# Side-chain replacements in a minibinder for a ferredoxin domain

A protein surface that mixes exposed hydrophobic side chains with charged loops poses a chemical problem: a partner has to cover the oily patches without stripping water from polar groups and leaving them unpaired. The target here, a (2Fe-2S) ferredoxin domain-containing protein from Comamonadaceae, presented such a surface to a 94-residue helical minibinder. All structures and binding outcomes below were predicted by computation, and none was measured.

Target sequence: MKLETFKFKRIVVVCADCEDRSDGPRHLSSKSATKELRRLSADSPVRARVTRTRCLGLCPHKALAAVALGESLPAMSAEMDDEADLRVLARYAFGPDGVKR

Starting binder sequence: SEEEDNIAIALSALKILAENADSRVAVKALGGALEDTFRALPPEAIFENREVFEEGFRRVLGLSEPLPVPDSPEGAKAFFTAKVRDLYDDAMRQ

Predicted complex (target, then binder):
Amino acid sequence: MKLETFKFKRIVVVCADCEDRSDGPRHLSSKSATKELRRLSADSPVRARVTRTRCLGLCPHKALAAVALGESLPAMSAEMDDEADLRVLARYAFGPDGVKR
Amino acid sequence: SEEEDNIAIALSALKILAENADSRVAVKALGGALEDTFRALPPEAIFENREVFEEGFRRVLGLSEPLPVPDSPEGAKAFFTAKVRDLYDDAMRQ
């Protein structure tokens, strides 16, 4: 019998390419946002992974793109301008507030 | 370890993607993450886990018959990487 349960119940994917655009984010970098989201996920009761990847096709004006996904979590794209937006995304993806209205 | 984390990411992403295969947003995001993860994994790690990866892809693709995964580490890595790329490219085209 093989054991297969490597369970991240939530995954947040941060665009690695947004800051390379001339109209990219002004107050966030892909790496700093990823680091902060990972820090926020550590306080979460859900097992979560934050990772970076190439272009998501969203290309938000002066913002950083990310997508939150998970088991029984509606897929949500985010266009983030600053650290307050990171906390909003983290509440959705990692906390009870993300599953409540 | 980093290798164990990448295997866990890939398996979790396939599971979530199978639940969201009709969502272009999910396919784009998880497809990109899967491709990057398979690129980072050594071929031997992919090969050792080929049965669970094959099952995950089969569920994402909605297929009932086993995928023809090559019987070698380098072949298995190339095979799964190509499948992920096809999913991502299809989602980007609409």

In the starting model, binder helix 1 lay against target F6, F8 and I11, while helix 2 crossed the strands bearing target V13, T53, V67 and L69. Each variant made one replacement in the working design, the best binder up to that point, and was compared with it.

## Around the target's N-terminal loop

Variant E55D, in binder helix 3, roughly matched the starting design in predicted affinity. Neither acidic side chain kept a consistent contact with the target, so the shortening probably mattered little. The working design kept E55.

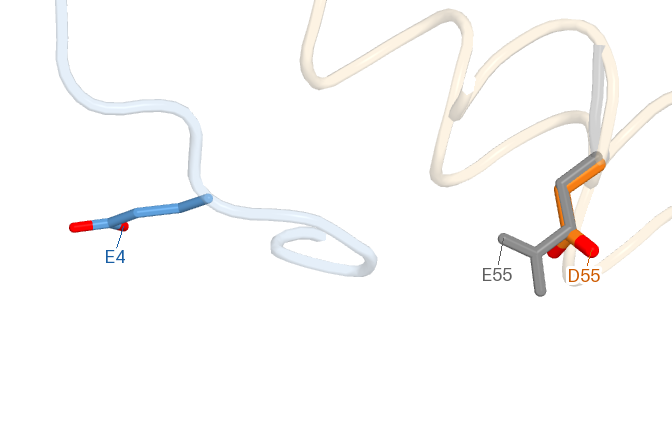
E55D is shown with target E4, with the old side chain gray, the new one orange and target residues blue, as in all the close-ups. The close-ups each come from a single predicted structure, whose polar contacts are dashed; the description keeps to bonds found in a majority of the models.

The A8E variant's computed affinity also seemed about the same. In helix 1, alanine had rested against target F6 and F8, whereas glutamate lay along target K7 and formed a salt bridge with it. Binder K15 meanwhile lost its salt bridge to target E71, so gains and losses may have cancelled. A8 stayed.

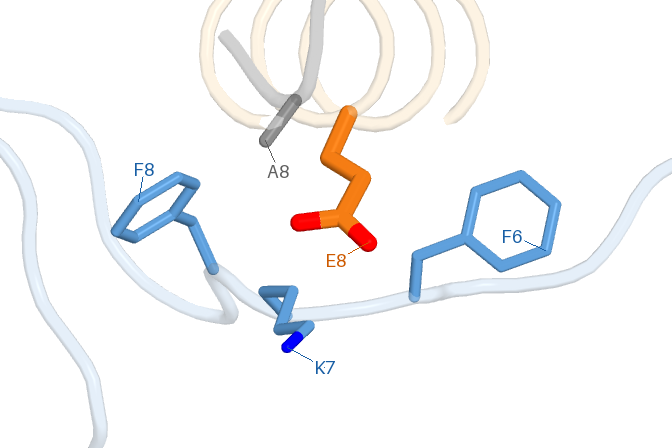
A8E is shown with target F6, K7 and F8.

When L11A was introduced, the modelled complex was far tighter. Leucine had made no lasting target contact from this helix 1 position, but alanine nestled against target T5 and F6. Elsewhere, binder D5 gained a salt bridge to target K7, binder A8 touched that same lysine, and binder V52 reached target F6. Removing bulk probably let the loop settle closer to the binder. L11A entered the working design.

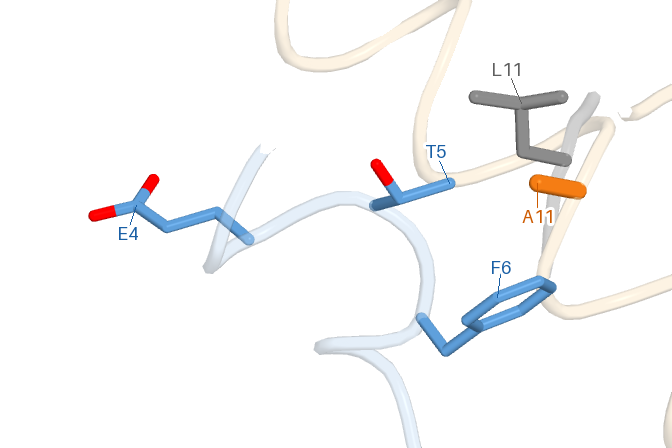
L11A is shown with target E4, T5 and F6.

## The hydrophobic strands and the neighbouring loop

The A29I replacement sharply reduced predicted affinity. Alanine in helix 2 had sat against target V13 and V67, and with isoleucine the binder could not be placed reliably. A side chain branching so near the backbone may have fitted this surface poorly, and A29 was retained.

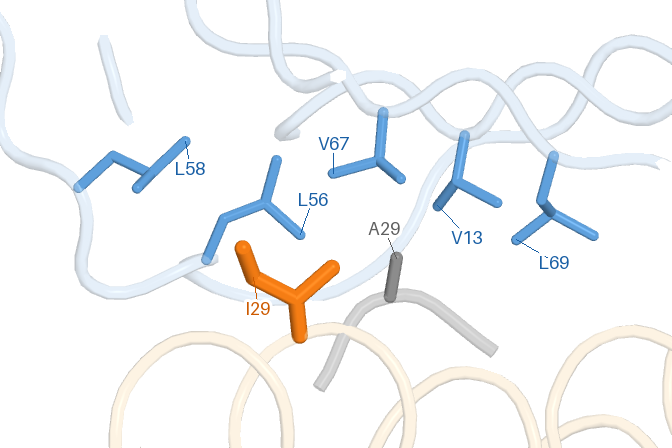
A29I is shown with target V13, L56, L58, V67 and L69.

With D5Q, the binder was predicted to hold the target far less firmly. Aspartate in helix 1 had paired with target K7, while the glutamine variant gave no dependable model of the complex. Glutamine lacks the negative charge, but the contacts did not establish why the loss was so large. D5 stayed.

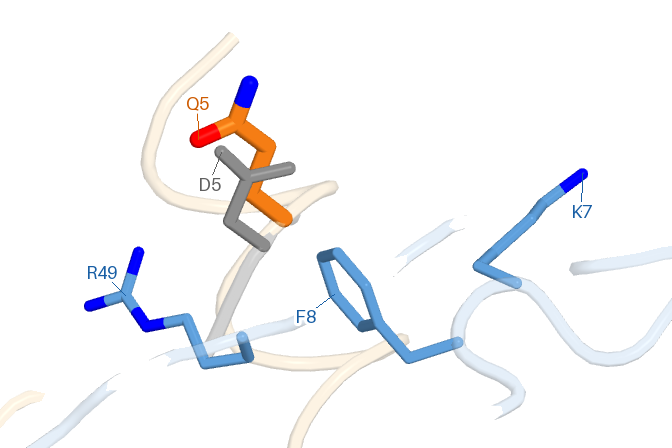
D5Q is shown with target K7, F8 and R49.

Variant I16N had greatly decreased predicted affinity relative to the working design and was dropped. Isoleucine in helix 1 had covered target I11, L69 and G70, and with asparagine no convincing bound arrangement emerged. A polar amide is costly to bury without hydrogen-bond partners, which probably made it a poor match for this patch.

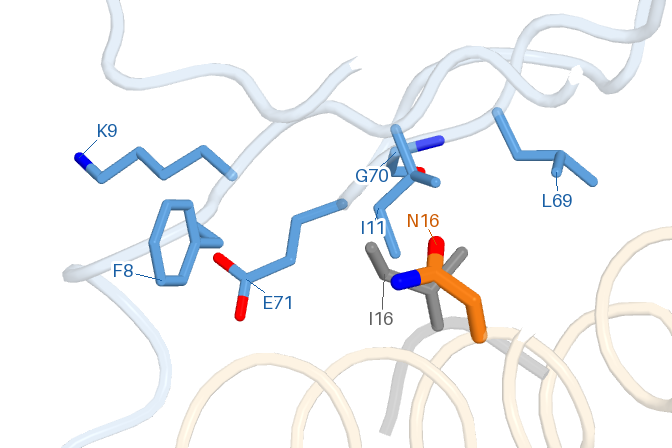
I16N is shown with target residues including I11, L69 and G70.

The V52H variant's computed affinity appeared much lower, so V52 remained. Valine in helix 3 had leaned on target T5 and F6, whereas histidine only grazed target L3. The larger, more polar ring apparently could not support the loop in the same way.

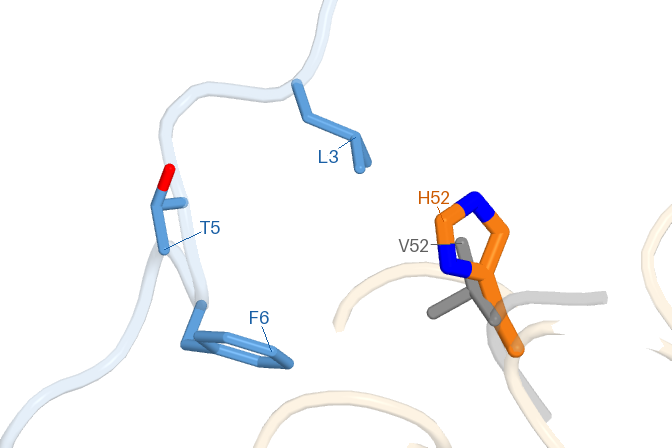
V52H is shown with target L3, T5 and F6.

When A29V was introduced, the predicted complex was far weaker. Alanine's fit against target V13 and V67 gave way to an uncertain placement of the binder. Valine shares isoleucine's branched beta carbon and favors helices less than alanine does, and either feature could have contributed. It was not kept.

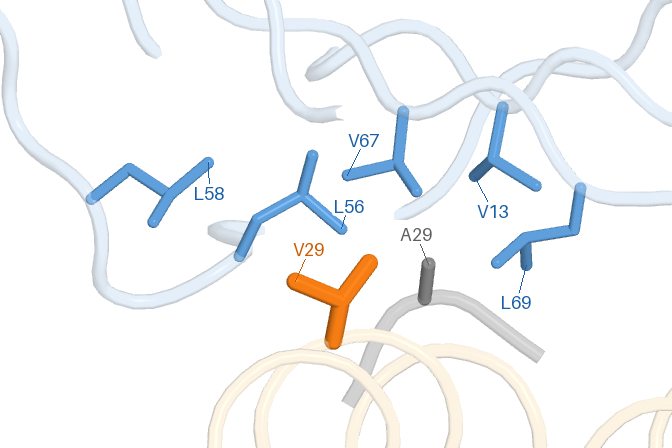
A29V is shown with target V13, L56, L58, V67 and L69.

The A29L replacement also cut predicted affinity steeply and was set aside. No trustworthy model showed how leucine would meet target V13 and V67. Leucine favors helices and branches farther out, so beta branching alone could not explain the losses at this position.

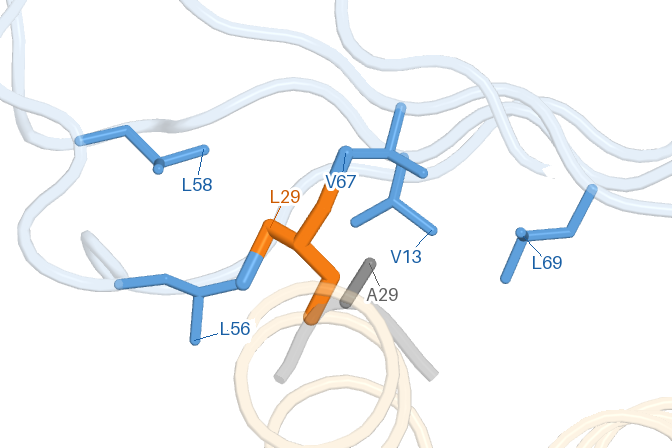
A29L is shown with target V13, L56, L58, V67 and L69.

With I16M, the binder was expected to hold the target less firmly. Methionine preserved isoleucine's contacts with target I11, L69 and G70 and extended to target K9 and R10, while binder K15 no longer rested on target E71. Touching more residues did not ensure a better fit, perhaps because a flexible chain costs more to fix in place. I16 stayed.

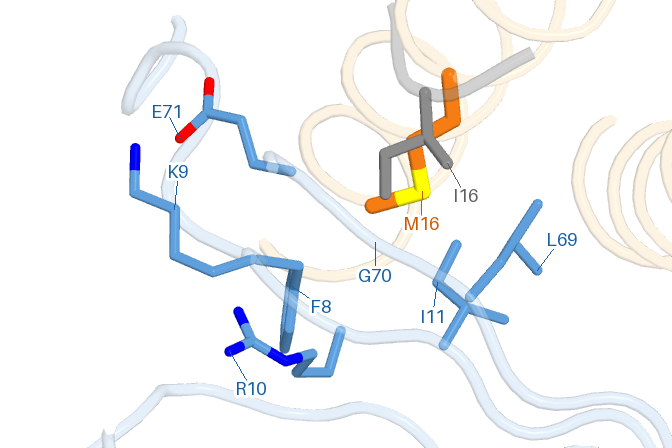
I16M is shown with target residues including K9, R10, I11, L69 and G70.

Variant A29W fell far below the working design in computed affinity and was discarded. Tryptophan's rigid double ring may have been hard to accommodate where alanine met target V13 and V67, though the model was too uncertain to show this.

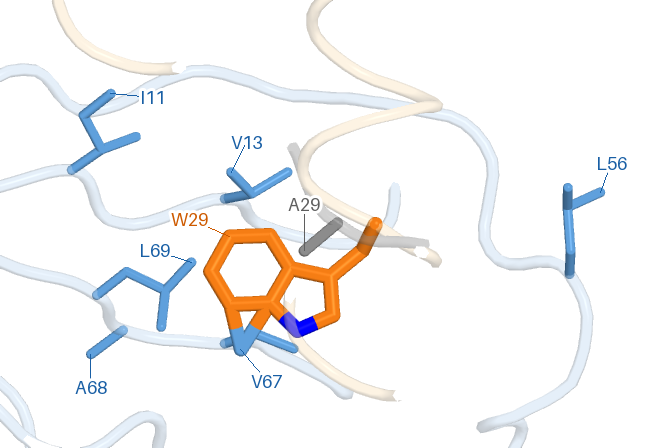
A29W is shown with target residues including V13, V67 and L69.

The L30Y variant's predicted affinity seemed far lower as well. Leucine in helix 2 had contacted target I11 and L69, sharing that patch with binder I16, and tyrosine left the binding geometry unresolved. Its flat ring and hydroxyl plausibly suited this aliphatic cluster poorly. L30 was retained.

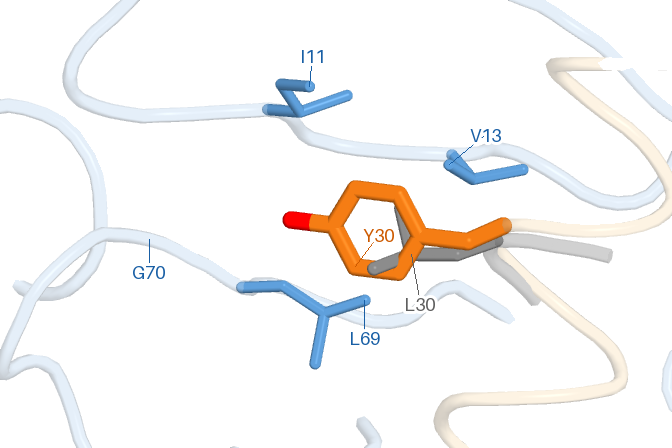
L30Y is shown with target I11, V13, L69 and G70.

## Helix 1 beside target F8 and R49

When I9F was introduced, the modelled complex was tighter. Isoleucine had touched target F8 and R49, and phenylalanine kept both while reaching target I11. An aromatic face can lie well against another ring or an arginine, which may explain the gain. Nearby, binder D5 met target F8, binder N6 hydrogen-bonded to target R49, and binder S12 bonded to the backbone of target K7. A close approach of like charges, binder R39 and target R54, also disappeared. I9F joined L11A in the working design.

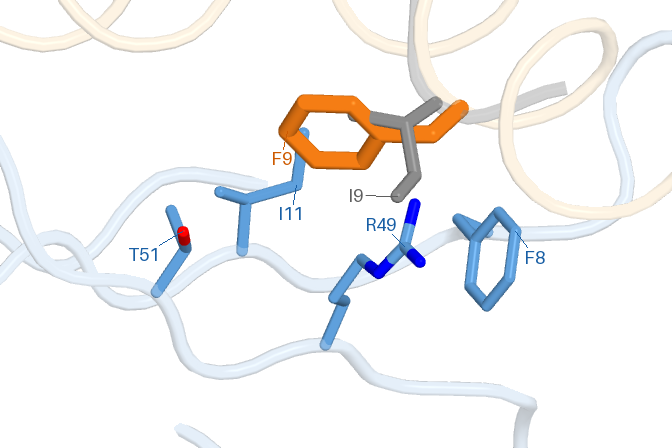
I9F is shown with target F8, I11, R49 and T51.

The N6H replacement was roughly neutral for predicted affinity. Histidine merely brushed target R49, to which asparagine had hydrogen-bonded, and binder D5 lost contact with target F8. The hydrogen bond evidently added little, perhaps because water could substitute for it. N6 stayed.

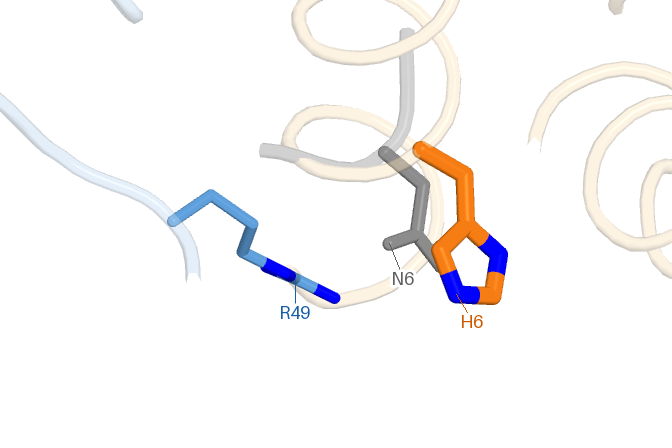
N6H is shown with target R49.

With D5P, the binder was predicted to hold the target about as firmly. Aspartate's salt bridge to target K7 and its packing against target F8 gave way to glancing contacts with target F8 and R49. Binder A11 also lost target T5, and binder V52 lost target T5 and F6. The salt bridge thus seemed dispensable here. The contacts did not explain why proline was tolerated when glutamine, tried before I9F, was not. D5 was kept.

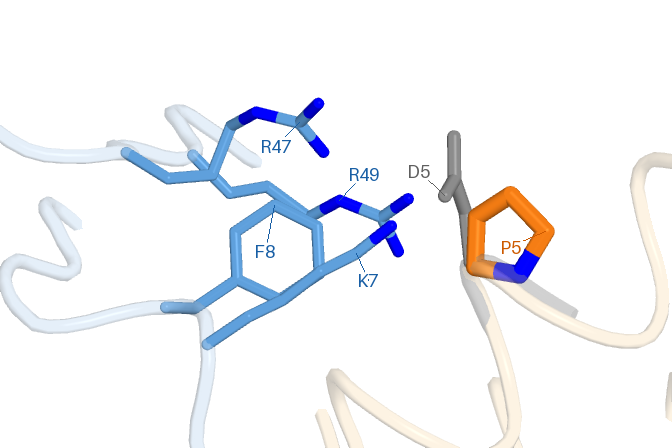
D5P is shown with target K7, F8, R47 and R49.

## Helix 2 beside target V67 and L56

Variant A29Y approximately matched the working design in predicted affinity and was not adopted. Tyrosine kept alanine's contact with target V67 but exchanged target V13 for A75. The backbone hydrogen bond to target T53 shifted from binder G32 to A33, and binder I16 lost contact with target E71. Binder E19 lost its bond to the backbone of target S72 and approached the like charge of target E71. Tyrosine apparently found an alternative fit, so size alone could not account for the earlier losses here.

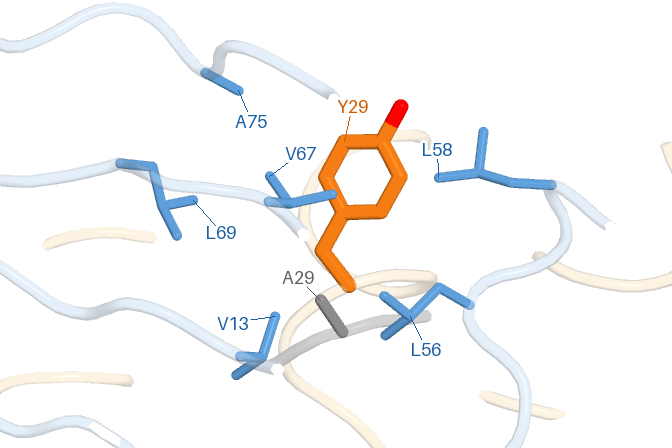
A29Y is shown with target residues including V13, V67 and A75.

The K28I variant's computed affinity appeared higher than the working design's. Lysine had only skimmed target L56 and G57, whereas isoleucine packed against L56. A compact nonpolar side chain probably covered that leucine better than a flexible, charged one. K28I was carried forward.

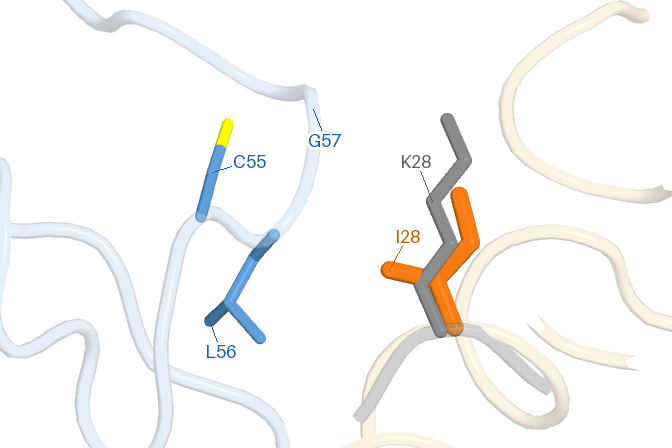
K28I is shown with target C55, L56 and G57.

## The whole interface

The best design overall was I9F/L11A/K28I, which had a confidently modelled interface and was predicted to bind far better than the start.

Final binder sequence: SEEEDNIAFAASALKILAENADSRVAVIALGGALEDTFRALPPEAIFENREVFEEGFRRVLGLSEPLPVPDSPEGAKAFFTAKVRDLYDDAMRQ

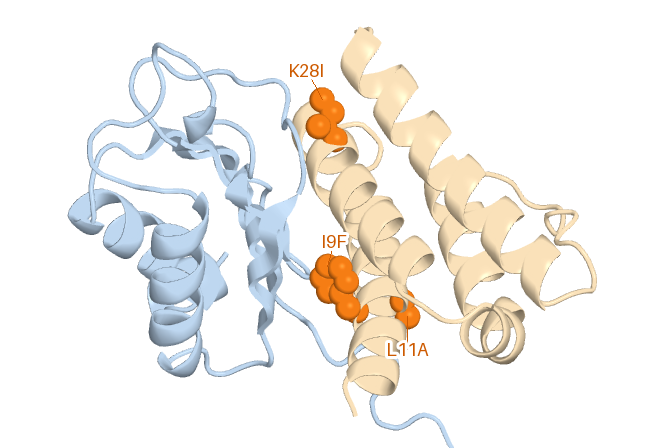
The final complex is shown with the target pale blue, the binder pale orange and the side chains changed by I9F/L11A/K28I as orange spheres.

For this target, the predictions favored hydrophobic side chains of particular shapes. On the binder, these were phenylalanine at 9 against target F8, I11 and R49, branched aliphatics at 16 and 30 over target I11 and L69, and isoleucine at 28 against target L56. A small alanine at binder position 11 and a compact valine at 52 suited target T5 and F6. Around this core, binder S12 hydrogen-bonded to the loop backbone and binder E35 and D36 paired with target R54, although no variant replaced those residues.

The predictions argued against leucine at binder position 11, asparagine or methionine at 16, tyrosine at 30, histidine at 52 and glutamine at 5. At 29 they favored keeping alanine, tolerated tyrosine, and strongly disfavored valine, isoleucine, leucine and tryptophan. The replacements at 6, 8 and 55 changed little, and the predicted gains came with better-fitting nonpolar side chains.